User: The target is S-adenosylmethionine tRNA ribosyltransferase from Pseudomonadota, possibly just one domain of it: MIHPDDVIASRVLQLLEQRAIGASICPSEVARSLEQEEPAWRALMPEVRRVARALAAAQIIDLTQGDVRLDPDSEPEGPIRLRRGAHFKHP

The starting binder is this nanobody: QLQLVESGGGLVQAGGSLRLSCTASGSVDVMGWFRQGPGKEREFVAVILVEFNFPYYVDSVKGRFTISRDNAKNTLYLQMNSLKSEDTAVYYCAAYRSGSRTSDTYWGKGTRVTVSS

Folding the sequences together gives this model.
Amino acid sequence: MIHPDDVIASRVLQLLEQRAIGASICPSEVARSLEQEEPAWRALMPEVRRVARALAAAQIIDLTQGDVRLDPDSEPEGPIRLRRGAHFKHP
Amino acid sequence: QLQLVESGGGLVQAGGSLRLSCTASGSVDVMGWFRQGPGKEREFVAVILVEFNFPYYVDSVKGRFTISRDNAKNTLYLQMNSLKSEDTAVYYCAAYRSGSRTSDTYWGKGTRVTVSS
């Protein structure tokens, strides 16, 4: 059930890498890729969000609601999306 | 106010190595290195997510550069091996500190790295 933060971070990046450059994923996609059963991946959601905030602070990803980029320190209400950020995998 | 002090830059021949250091005056959530080459915009090199000890690199330096951190000394390192002329730049330490007051990104003054062929 408990996953190391580096495993969660790597999975976020892997999923975004597999998508088109402008696409987004949701935190539950990350959780479901790590745990198959709903109670298990729901239990991961707080950690996935925490890791996503750290990645956003590093500008590797962006957190968004609709078209609005969120401050990584914000505590937004409602669903968020994860997108490639300014420092995401640059050739 | 957080302060970042870089050191370790210098002149080195292609294929050589340098180790950069950056000491932070307080706790940080993310630390990293950026660089600005002559006539170019500042670009991302590497970061480390401090709590997770998770390094992330731009592709052009993977396998050649290693980012690491000494938590006891609040010091970030960048070990640069197999240096190329295109690595010539001013290297800046950057840090992000999460806080209830203001979101803060802090920058050092930079340390110059020159790679001669």

Where do they meet?

Model: The modelled site covers the target's helical stretches D5 to L13 and R50 to A58, plus loops around I60, D73 and H87. Numbering runs sequentially along each chain, with no antibody scheme. All structures and shifts in binding here come from computation, not experiment.

User: With that nanobody as the baseline, what does T105Y do?

Model: T105Y is predicted to strengthen binding greatly. The threonine has no stable contact with the target, whereas tyrosine lies against target Q59 and hydrogen-bonds to the backbone of A58. The longer side chain probably spans a gap that threonine cannot. The backbone of binder G99 also gains a hydrogen bond to target D73. This candidate becomes the baseline.

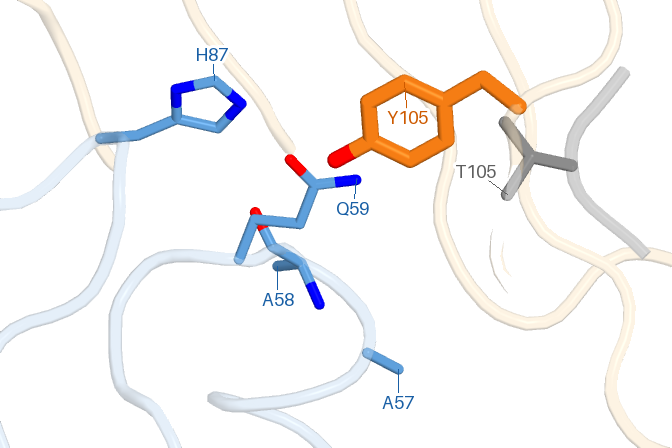
T105Y, with the old side chain gray, the new one orange, and target A57, A58, Q59 and H87 blue. Throughout, dashed lines are the polar contacts of just the one model drawn; the text counts only contacts that most of the models share.

User: What about Y56S?

Model: Predicted affinity is far lower with Y56S, so the tyrosine stays. It rests on target L13, I60 and F88 and hydrogen-bonds to the K89 backbone. Serine keeps that bond and I60 but loses L13 and F88, and binder Y105 loses its hold too. Gains elsewhere, including a salt bridge from binder D59 to target K89, do not compensate, suggesting that the ring's hydrophobic coverage matters.

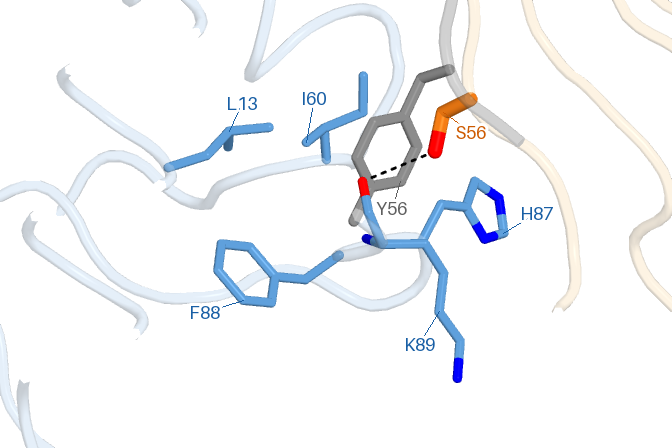
Y56S beside target L13, I60, F88 and K89.

User: How does L49I fare?

Model: L49I raises predicted affinity. Leucine touches target A54 and L55, and isoleucine adds A58, while binder Y105 gains a hydrogen bond to the backbone of target A57. The two side chains are equal in size, so branching nearer the backbone may simply fit this helix better. The baseline now carries T105Y and L49I.

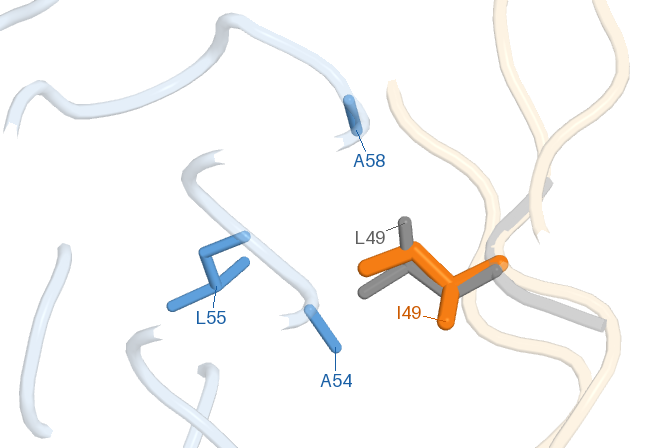
L49I with target A54, L55 and A58.

User: And Y56M?

Model: This swap is predicted to weaken binding sharply and is not kept. Methionine still meets target L13 and I60, but gives up tyrosine's contact with F88 and its bond to the K89 backbone. Binder D59 also leaves target K89. Taken with serine, this suggests that the position needs both a broad ring and a hydroxyl.

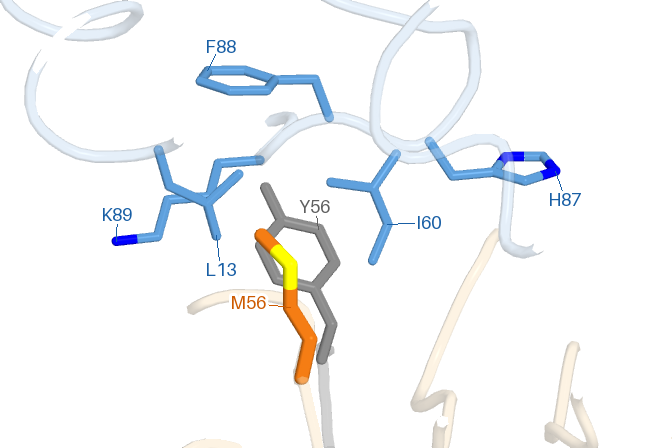
Y56M near target L13, I60, F88 and K89.

User: What happens with V30F?

Model: V30F gives much lower predicted affinity, leaving the baseline as it is. Phenylalanine sits on target A57 and A58 just as valine does. However, binder V47 loses target I60, and binder Y105 trades its bond to the target A58 backbone for one to Q59. The extra bulk plausibly shifts the neighbours out of place.

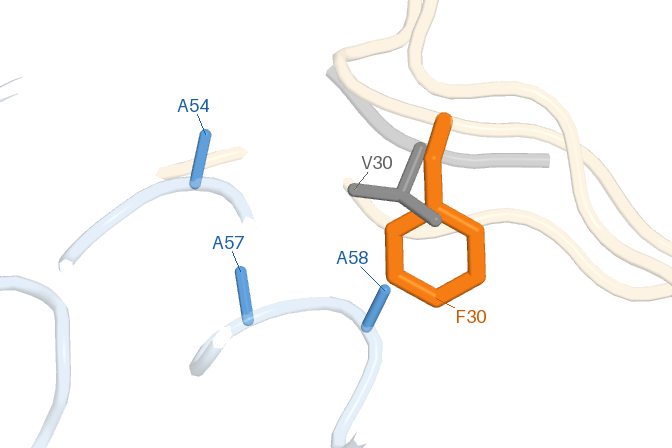
V30F facing target A54, A57 and A58.

User: How does Y105M compare?

Model: Y105M is predicted to weaken binding, so tyrosine is retained. Methionine only grazes target Q59, where the ring packs, and has no hydroxyl to offer. The hydrogen bonds to the target backbone at A57 and A58 disappear, so length alone appears insufficient here.

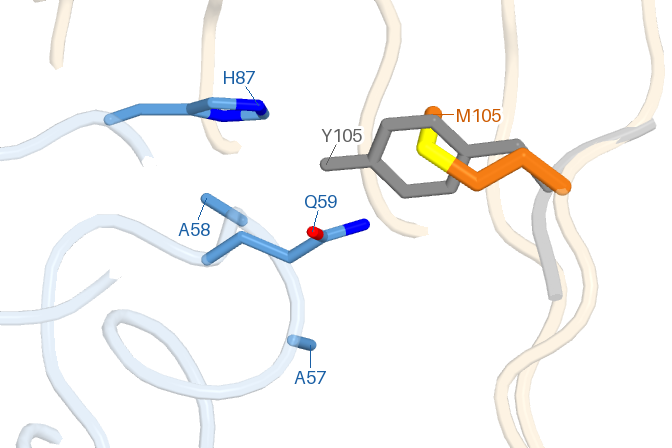
Y105M alongside target A57, A58 and Q59.

User: What does reversing a charge with E51R do?

Model: Predicted affinity is about the same with E51R, and the baseline keeps glutamate. That residue forms a salt bridge with target R50 but sits near the negative D5. Arginine packs against target R50 while bringing like charges together. Each seems to combine a favorable interaction with a repulsion, which could explain the tie.

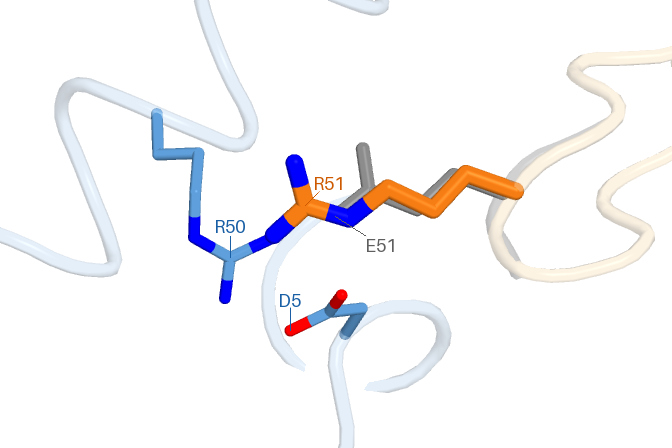
E51R with target D5 and R50.

User: What about I49F?

Model: I49F is predicted to weaken binding substantially and is set aside. The ring keeps isoleucine's contacts with target A54, L55 and A58 and adds I60. Yet binder V30 loses target A57, binder V47 loses target I60, and binder Y56 loses target F88. The larger residue apparently gains its reach at the expense of the surrounding fit.

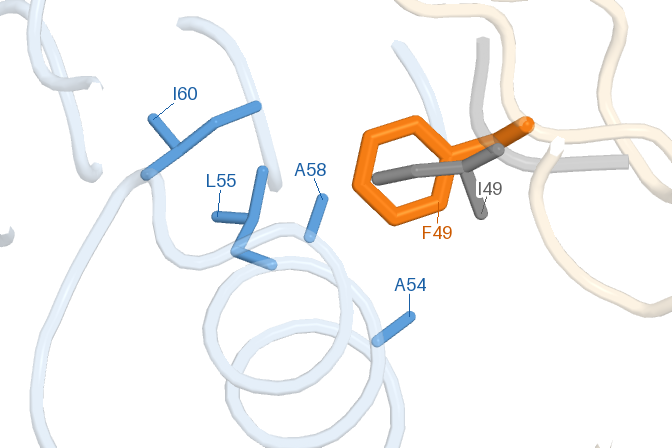
I49F among target A54, L55, A58 and I60.

User: And I49Y?

Model: With I49Y, predicted affinity is far lower, so isoleucine stays. This candidate has no reliably modelled binding arrangement, so its contacts cannot explain the result. Isoleucine lies on the nonpolar target residues A54, L55 and A58, and crowding by a ring is a reasonable guess given phenylalanine's outcome.

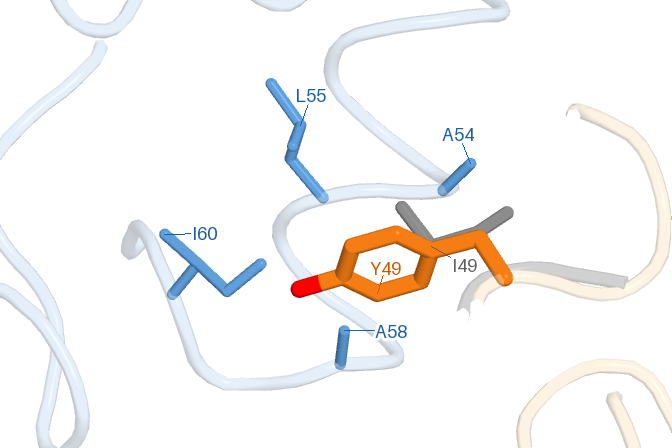
I49Y laid onto the baseline's pose, with target A54, L55, A58 and I60.

User: What comes of S103R?

Model: S103R leaves predicted binding essentially unchanged and is not carried forward. Serine merely brushes target Q59 and P72. Arginine packs against target D71 and forms a salt bridge with it, but also approaches the positive R69. That repulsion, or the cost of ordering a flexible side chain, may cancel the gain.

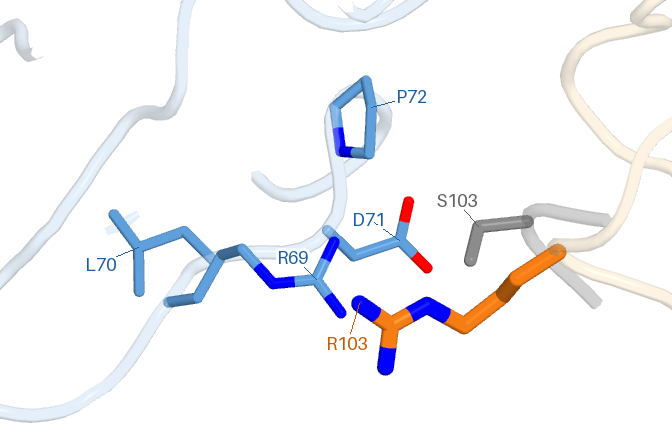
S103R near target R69, D71 and P72.

User: How does V30Y do?

Model: Predicted affinity drops steeply with V30Y, and valine remains. Both residues contact target A57 and A58. With tyrosine, binder V47 loses target I60, and binder G99 and Y105 lose their bonds to target D73 and A58 respectively, although binder S103 gains one to D73. As with phenylalanine, the space seems too tight for a ring.

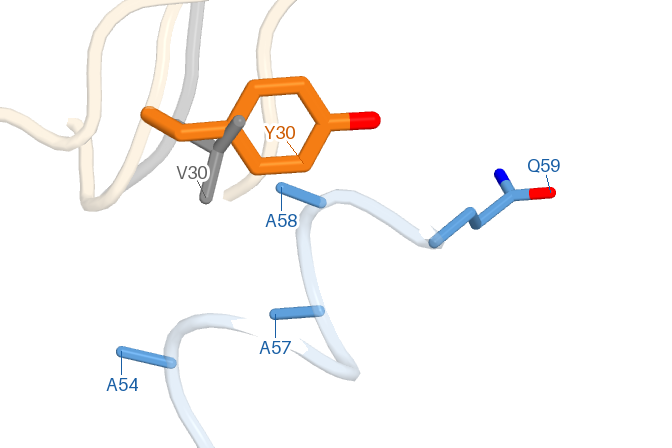
V30Y beside target A54, A57, A58 and Q59.

User: What about S98A?

Model: S98A makes little difference to predicted affinity, so the baseline stands. Serine hydrogen-bonds to target D73 in the starting nanobody but hardly meets it in the baseline, and alanine is just as peripheral. The hydroxyl therefore looks dispensable here.

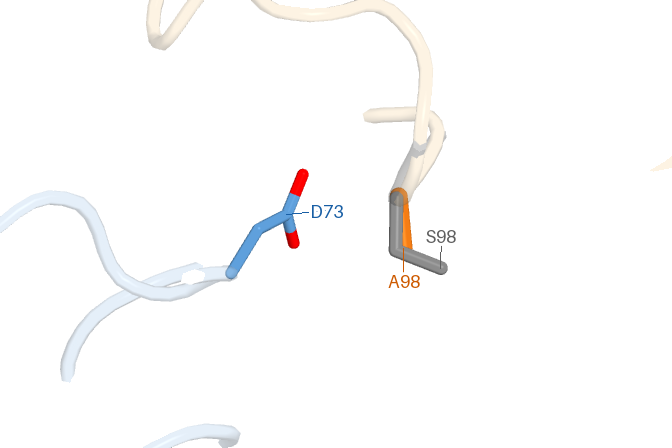
S98A next to target D73.

User: What does F54I do?

Model: F54I is predicted to weaken binding greatly and is dropped. Phenylalanine spans target D6, A9, L13 and L55, linking both helical stretches, while isoleucine reaches only D6. Binder V47 loses target I60, and binder Y56 exchanges target F88 and its K89 bond for L55 and P91. The ring likely fills this space and steadies its neighbours.

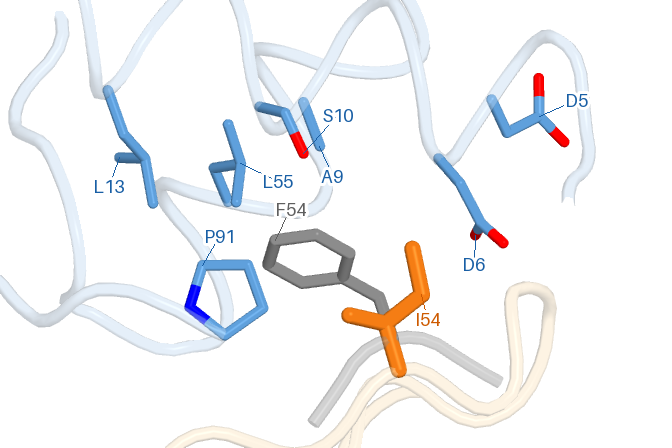
F54I with target D6, A9, L13, L55 and P91.

User: And F54M?

Model: Predicted affinity is much lower for F54M too, so phenylalanine stays. Of the ring's partners, methionine keeps only target A9, and binder V47 and D59 lose target I60 and K89 respectively. Both replacements are hydrophobic, which points to the broad, flat shape as the important feature.

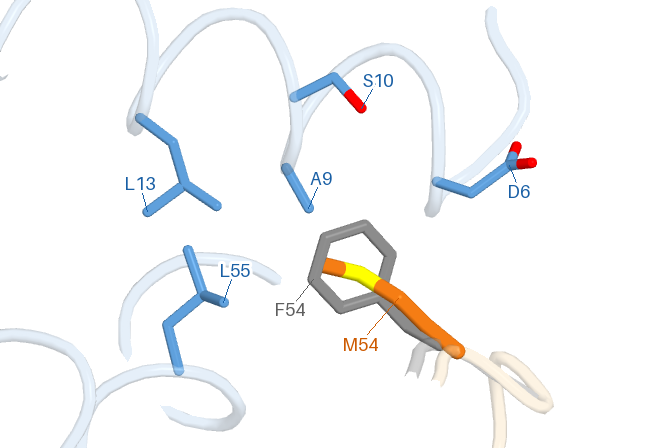
F54M facing target D6, A9, L13 and L55.

User: How does G99R fare?

Model: G99R has roughly the baseline's predicted affinity and is not adopted. The hydrogen bond to target D73 comes from the binder's backbone, so arginine preserves it. The new charge sits near target R53, and binder Y105 loses its bond to target A58. The contacts do not explain why these changes cost so little.

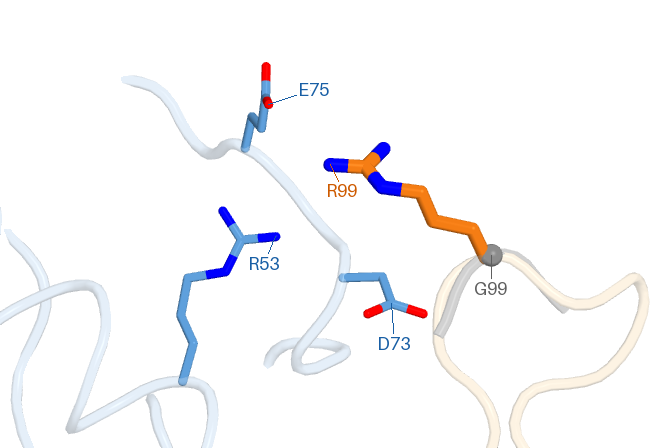
G99R near target R53, D73 and E75.

User: What happens with Y96M?

Model: Y96M lowers predicted affinity, so tyrosine is kept. Methionine preserves the packing on target A57 but loses the hydrogen bond to D73, and binder G99 loses its bond to that aspartate as well. The tyrosine hydroxyl probably helps hold this target loop against the binder.

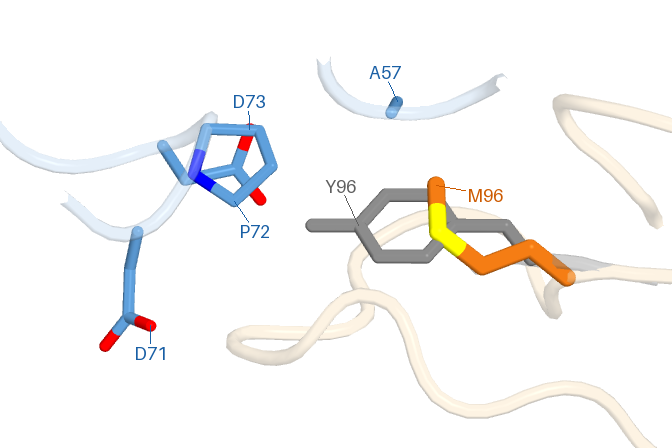
Y96M alongside target A57, P72 and D73.

User: Which candidate is best overall?

Model: The one combining L49I and T105Y, whose predicted affinity is far higher than the starting nanobody's and whose interface is modelled with confidence: QLQLVESGGGLVQAGGSLRLSCTASGSVDVMGWFRQGPGKEREFVAVIIVEFNFPYYVDSVKGRFTISRDNAKNTLYLQMNSLKSEDTAVYYCAAYRSGSRTSDYYWGKGTRVTVSS

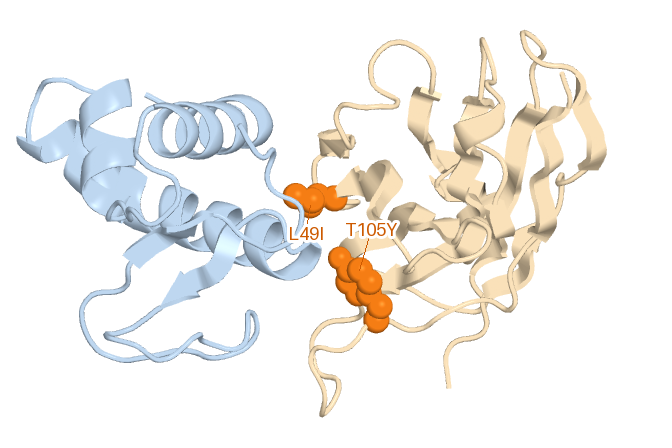
The whole complex, with the target pale blue, the binder pale orange, and the L49I and T105Y side chains as orange spheres.

User: What does this target want from a binder?

Model: The predictions favor compact, branched side chains against the target's A54 to A58 helix: valine at binder position 30 and isoleucine at 49. They favor phenylalanine at binder position 54 to span the helices, and tyrosines at 56, 96 and 105, each pairing ring packing with hydrogen bonding.

Binder positions 51, 98, 99 and 103 tolerate the swaps tried, though added arginines bring no predicted gain. The predictions argue against putting aromatic rings at binder positions 30 or 49, and against removing them from 54, 56, 96 or 105.